Client: My target is a cadherin domain of human protocadherin gamma-A10: TLPEYRVSVPENLPVGTQLLTVTATDRDEGANGEVTYSFRKLPDTQLLKFQLNKYTGEIKISENLDYEETGFYEIEIQAEDGGAYLATAKVLITVEDVNDNSPEL

The starting minibinder is: SLVKRLKKYLKKEFKKRMKRALALFANLAGQTRTLTASKGTTITIRLNGLGAANGKNSKQYKAFKKNTEKKMKKKFKKALKKAEAAEAAA

Predicted starting complex, target first:
């Protein structure tokens, strides 16, 4: 089972918002200057929504997150040190509807 | 009238929903979670997006506020049009 991080984010975040940063450290190696990050098993449609910086672990949104389109994302992030597997974590993102449904009388 | 009551309600609801949305955005700032994956390996996840101390003046906050206001006004206009049509039909 992978470690999981759950987060709720509002819809309508500006495109380019840096949403989160993943950092992996390896106590056995002492230095982590060559850690790289990649998405593990992310459907192509979700790849269009998020960009991951291979070297910094920064994840930004590249398209608007619209609750009515998709309210939930599951992202698996893999970290490697010098090409050797280091860790994988799962980030579970819930998109919050901040505008609610139309008012009804 | 139906339209007058709806306008009053929507004005209050707009303020309430904007306050809730902006509070949710403010809660995103600076959160960090550390996940321990295997022996000696730690994954730290930091939620970026805004600095809580500078949130209201940040470029991201202003853009989020503008985007949210625009979308909410559009939904409220639609509700008002429905109410106007219903009142005209009566």
């Amino acid at each position: 089972t992978l470690p999981e991080y759950r987060v709720s984010v509002p819809e309508n975040l500006p495109v380019g918002t840096q949403l989160l940063t993943v950092t992996a450290t390896d106590r056995d190696e002492g230095a982590n200057g060559e850690v790289t990050y990649s998405f593990r098993k992310l459907p192509d449609t979700q790849l269009l929504k998020f960009q991951l910086n291979k070297y910094t672990g920064e994840i930004k949104i590249s398209e608007n997150l619209d609750y009515e389109e998709t309210g939930f994302y599951e992202i698996e992030i893999q970290a490697e040190d010098g090409g050797a597997y280091l860790a994988t974590a799962k980030v579970l993102i819930t998109v919050e509807d901040v505008n609610d449904n139309s008012p009804e009388l | 009238s139906l339209v007058k009551r709806l306008k009053k309600y929507l004005k209050k609801e707009f303020k309430k929903r904007m306050k809730r949305a902006l509070a949710l955005f403010a809660n995103l700032a600076g959160q960090t979670r550390t996940l321990t994956a295997s022996k000696g390996t730690t994954i730290t996840i930091r939620l970026n997006g805004l600095g809580a101390a500078n949130g209201k003046n940040s470029k991201q906050y202003k853009a989020f506020k503008k985007n949210t206001e625009k979308k909410m006004k559009k939904k409220f206009k639609k509700a008002l049009k429905k109410a106007e049509a219903a009142e005209a039909a009566a």

Where do they meet?

Consultant: The binder's second strand pairs with the target's backbone from T21 to T25. Its two helices cover target P10 to P14 and the tail from E96 to L105. All structures, and every verdict that binding improves, weakens or holds, come from computation rather than measurement.

Client: Take the best design so far as the parent sequence, and residues as the binder's unless marked as the target's. What does L6->K + K75->F do?

Consultant: Predicted affinity stays about level. These helix positions originally rest against target L105 and N99, respectively. Both replacements only graze the tail, and nearby packing on target P103 disappears, so those contacts seem dispensable.

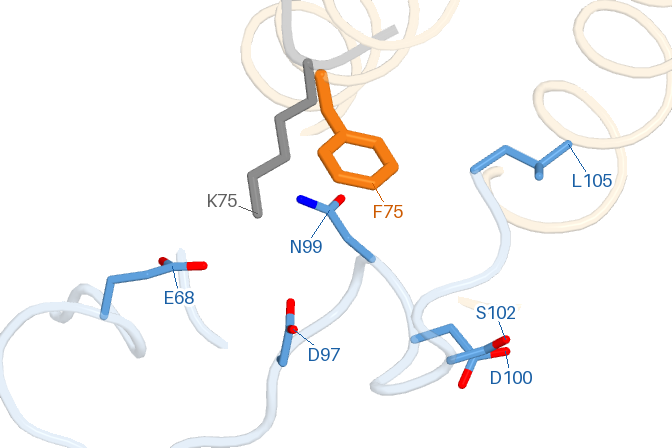
K75->F near target N99 and L105, with the old side chain gray, the new one orange and target residues blue. Throughout, dashed lines are the polar contacts of just the one model drawn; the text follows the consensus of the predictions, so the two can differ.

Client: And I43->L + F64->Q?

Consultant: The variant scores below the parent sequence. Strand residue I43 covers target A24 and A87 to A89, while F64 in the second helix covers target P10, N12 and L13. The variant cannot be placed reliably, so disrupted hydrophobic packing is only a guess.

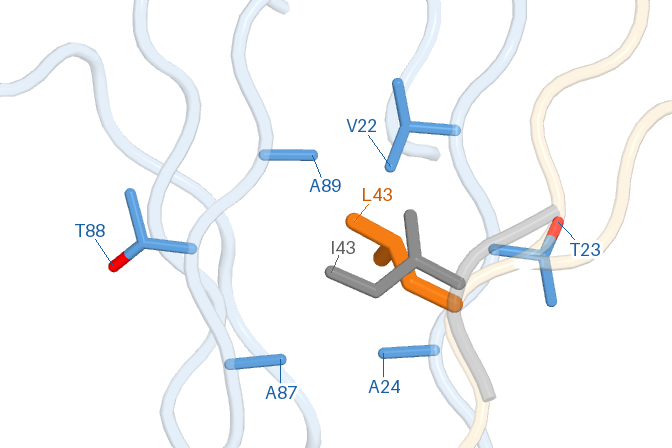
I43->L beside target A24, A87, T88 and A89.

Client: What about L24->M + F64->Y?

Consultant: Predicted affinity rises, and both are carried forward. In the first helix, position 24 shifts from target P10 and E96 to target E96 and V98. Y64 keeps the phenylalanine's contacts while adding a hydroxyl. Flexible methionine or the more polar ring may fit better, but their effects cannot be separated.

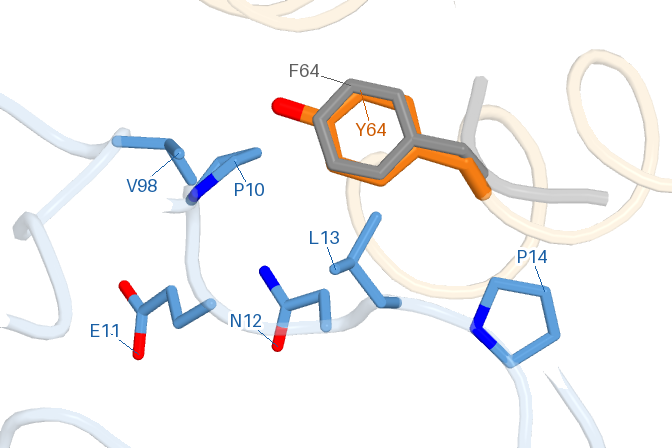
F64->Y beside target P10, N12 and L13.

Client: How does R17->Y + N54->Y fare?

Consultant: It outperforms the parent sequence in silico and takes its place. In the first helix, Y17 trades arginine's hydrogen bonds to the backbone of target N101 and S102 for packing on target V98 and N99. Loop position 54, previously unengaged, now bonds to the backbone of target Q18. R20 also gains a bond to target V98's backbone. Any of these could contribute.

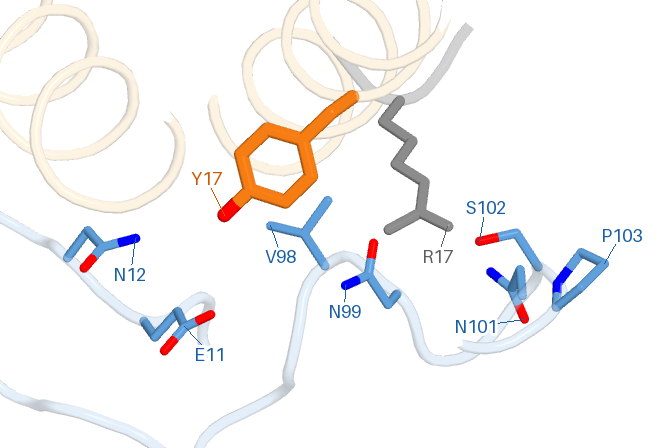
R17->Y among target V98, N99, N101 and S102.

Client: And A63->I + K71->P, in the second helix?

Consultant: That pair is computed to be unfavorable. Position 63 still meets target P14, but proline removes lysine's salt bridges to target E11 and D66. Losing that charge pairing, and perhaps distorting the helix, is a plausible cause.

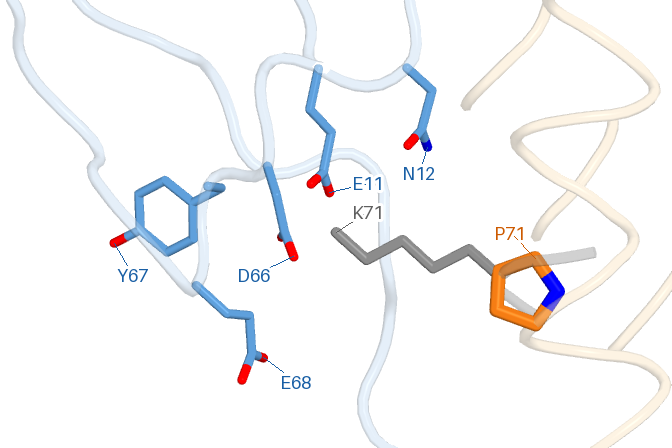
K71->P near target E11, D66 and E68.

Client: What happens with L28->M + Q60->V?

Consultant: The variant is superior by the score and becomes the parent sequence. Two glancing contacts become proper packing: loop residue M28 on target V9 and P10, and helix residue V60 on target P14 and T17. Both nonpolar side chains appear to suit these largely nonpolar surfaces.

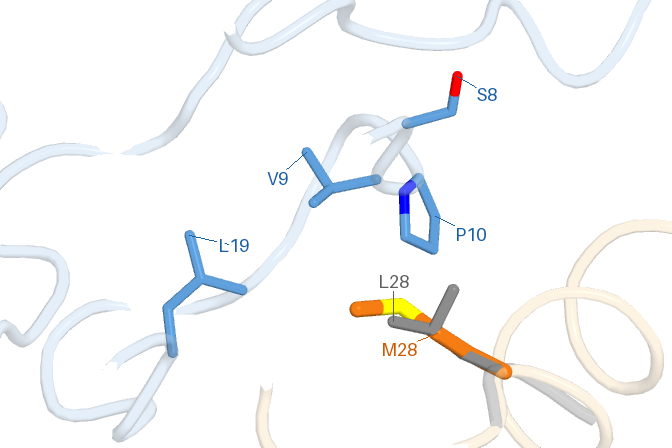
L28->M beside target S8, V9 and P10.

Client: And A21->G + N48->H + A79->I?

Consultant: Predicted affinity falls sharply. Glycine loosens the first helix's contact with target V98 and may destabilize that helix. In the second helix, I79 loses alanine's contact with target L105. Loop residue H48 keeps the backbone pairing with target L19 and bonds to target T21 instead of Q18, so the alanine replacements look more suspect.

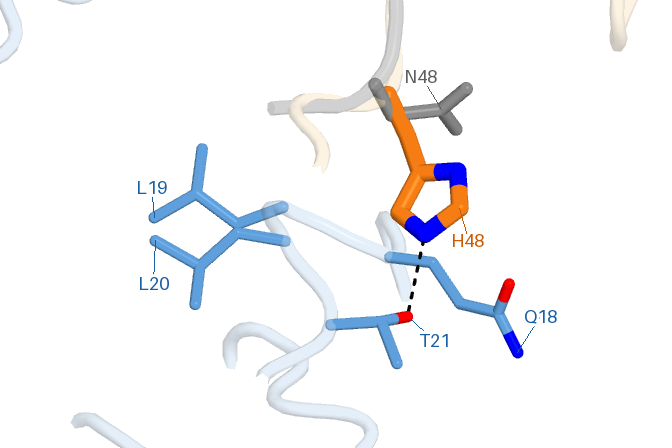
N48->H alongside target Q18 to T21.

Client: What about A63->Q + T68->N?

Consultant: It scores about even, so the parent sequence stays. Q63 meets target P14 as alanine does. Along the same helix, N68 turns a faint contact with target N12 into a hydrogen bond, while A79 loses target L105. An added bond does not guarantee a net gain.

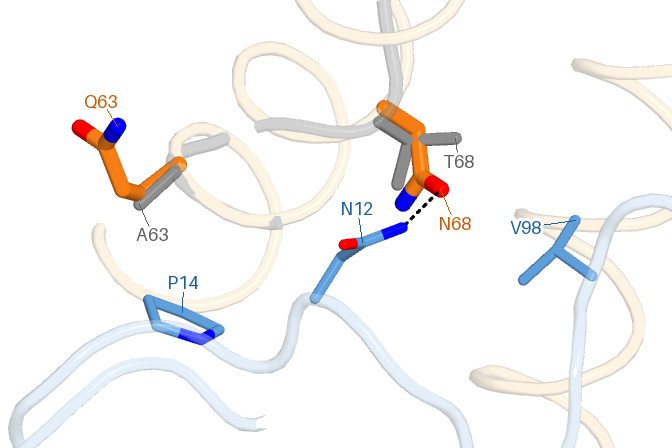
A63->Q + T68->N near target N12 and P14.

Client: How about Y54->E + A79->I?

Consultant: This underperforms badly in silico. E54 loses tyrosine's bond to the backbone of target Q18, and V60 and Y64 lose some packing. I79 still reaches target L105 here. The shorter, charged glutamate may be responsible, although A79->I now features in two large drops.

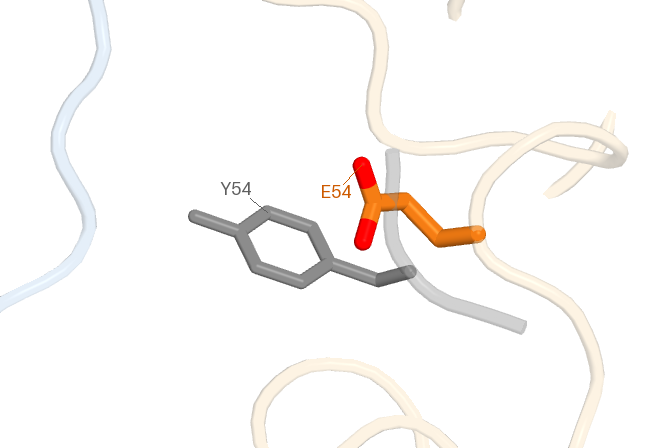
Y54->E, with the old binder laid onto the new pose and no target residue close enough to draw.

Client: And L35->N + V60->Y?

Consultant: It is far inferior by the score. In the first strand, N35 contacts target Y5 in place of P3, and Q31 loses its hydrogen bond to target Y5. Y60 keeps valine's contacts and adds target G16. Lost hydrophobic packing at 35 or excess bulk at 60 might explain it.

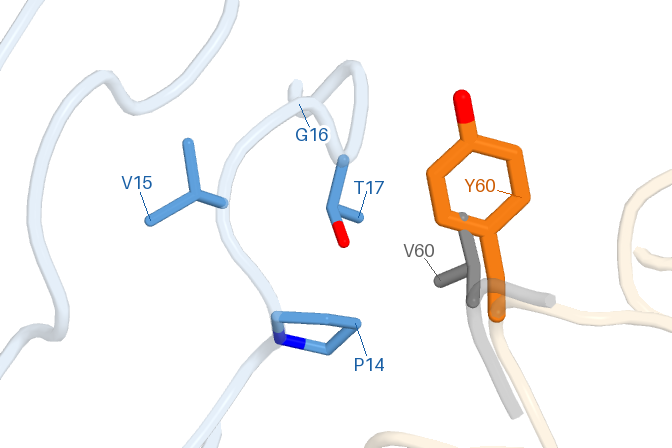
V60->Y beside target P14, G16 and T17.

Client: What does K16->R + T68->N + M72->I give?

Consultant: Predicted affinity rises, and all three join the parent sequence. In the first helix, R16 lies against target N101 and bonds to target S102, where lysine has no stable partner. N68 again bonds to target N12, and position 72 remains peripheral. Since N68 brings no net gain alongside Q63, arginine is a plausible but unproven contributor.

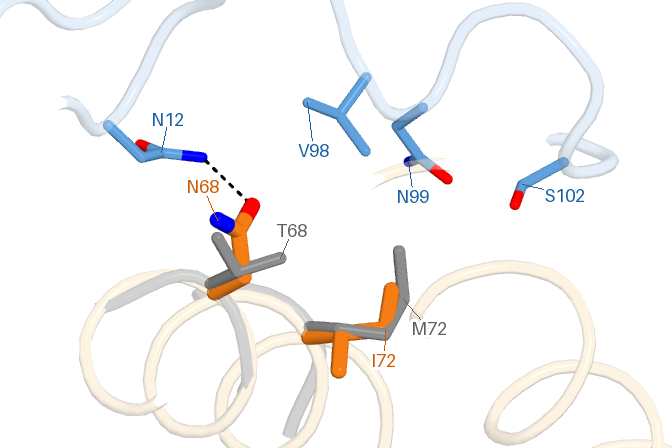
T68->N + M72->I near target N12, N99 and S102.

Client: And Y17->R + Y64->F?

Consultant: This double reversion scores below the parent sequence. R17 bonds to target N101's backbone but gives up packing on target V98 and N99, and R20 loses its backbone bond. F64 retains the ring's contacts and adds target P10, so the visible losses center on position 17.

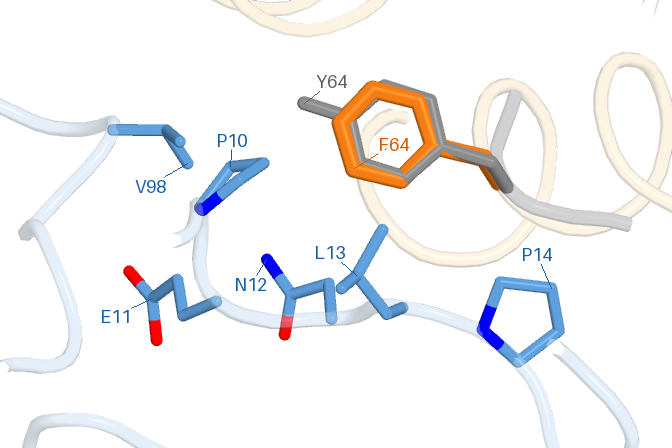
Y64->F beside target P10, N12, L13 and P14.

Client: What about T36->N + A63->Q?

Consultant: The pair is computed to be roughly neutral and is not kept. Strand position 36 has no lasting target contact either way, and Q63 again preserves the contact with target P14.

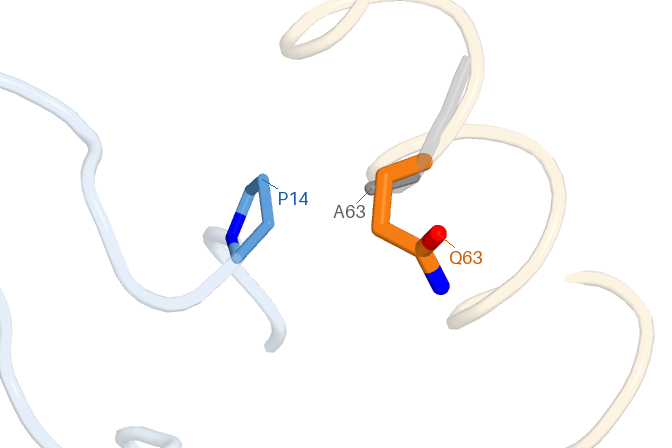
A63->Q beside target P14.

Client: How does R46->K + Y64->F compare?

Consultant: It scores far below the parent sequence. K46 keeps the strand's backbone pairing with target T21, and F64 still covers target N12 to P14. T42 and N48 lose hydrogen bonds to target T25 and Q18, but other contacts form. The contacts don't explain so large a drop.

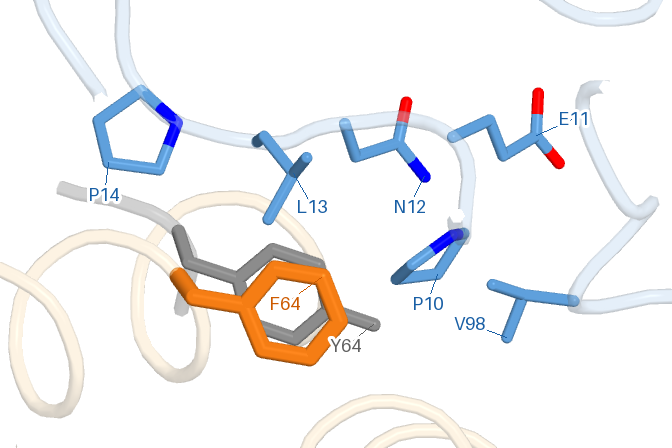
Y64->F with target P10 to P14 and V98.

Client: And Y9->M + R33->E?

Consultant: Predicted affinity is essentially unchanged, and the parent sequence stands. Helix position 9 moves from target P103 to L105, which L6 stops touching. Strand position 33 leans on target Y5 with either charge, suggesting that charge matters little there.

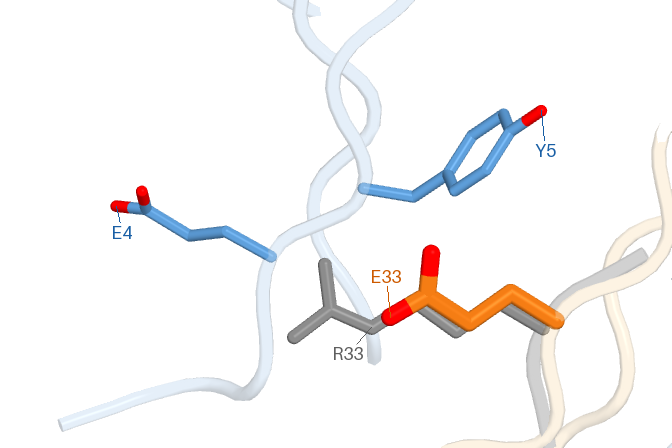
R33->E near target E4 and Y5.

Client: What comes of T41->R + N48->F?

Consultant: It roughly ties in silico, so neither is adopted. Strand residue R41 keeps target L86 and adds a salt bridge to target D26. F48 preserves backbone pairing with target L19 but swaps a hydrogen bond to target Q18 for packing. Gains and losses may cancel.

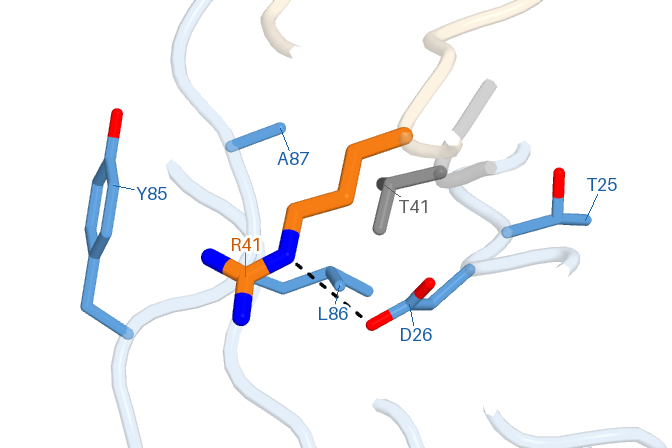
T41->R beside target D26 and L86.

Client: Which design is best overall?

Consultant: The one carrying K16->R + R17->Y + L24->M + L28->M + N54->Y + Q60->V + F64->Y + T68->N + M72->I. It scores far above the start, with a confidently predicted interface.

Its sequence is: SLVKRLKKYLKKEFKRYMKRALAMFANMAGQTRTLTASKGTTITIRLNGLGAAYGKNSKVYKAYKKNNEKKIKKKFKKALKKAEAAEAAA

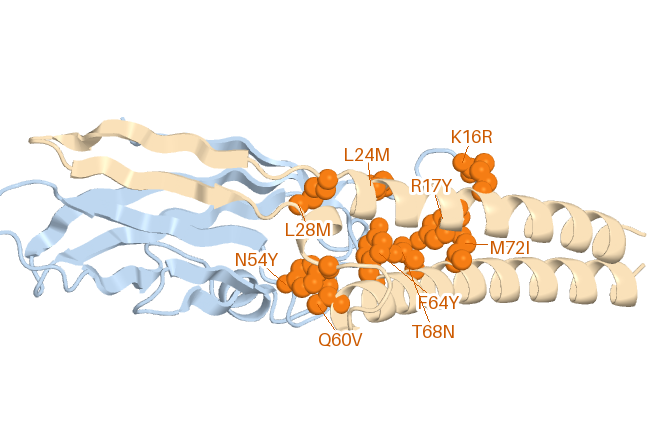
The final complex, with the target pale blue, the binder pale orange and side chains that differ from the start as orange spheres.

Client: So what does this target want from a binder?

Consultant: The predictions favor a strand paired to the target's backbone through positions 42, 44 and 46, continuing at 48, with hydrophobic I43, I45 and L47 between them. Around target V9 to Q18, they favor methionine at 28, valine at 60 and tyrosines at 54 and 64. Along the target's tail, they favor Y17, A21 and M24 for packing, with R16 and R20 for polar bonds. Positive K71 complements target E11, D66 and E68.

They disfavor variants with glycine at 21, proline at 71, asparagine at 35, glutamate at 54, tyrosine at 60 or isoleucine at 79. Even the conservative I43->L and R46->K deserve caution, though each comes with a replacement at 64. Because every variant combines replacements, these preferences for single positions remain inferences.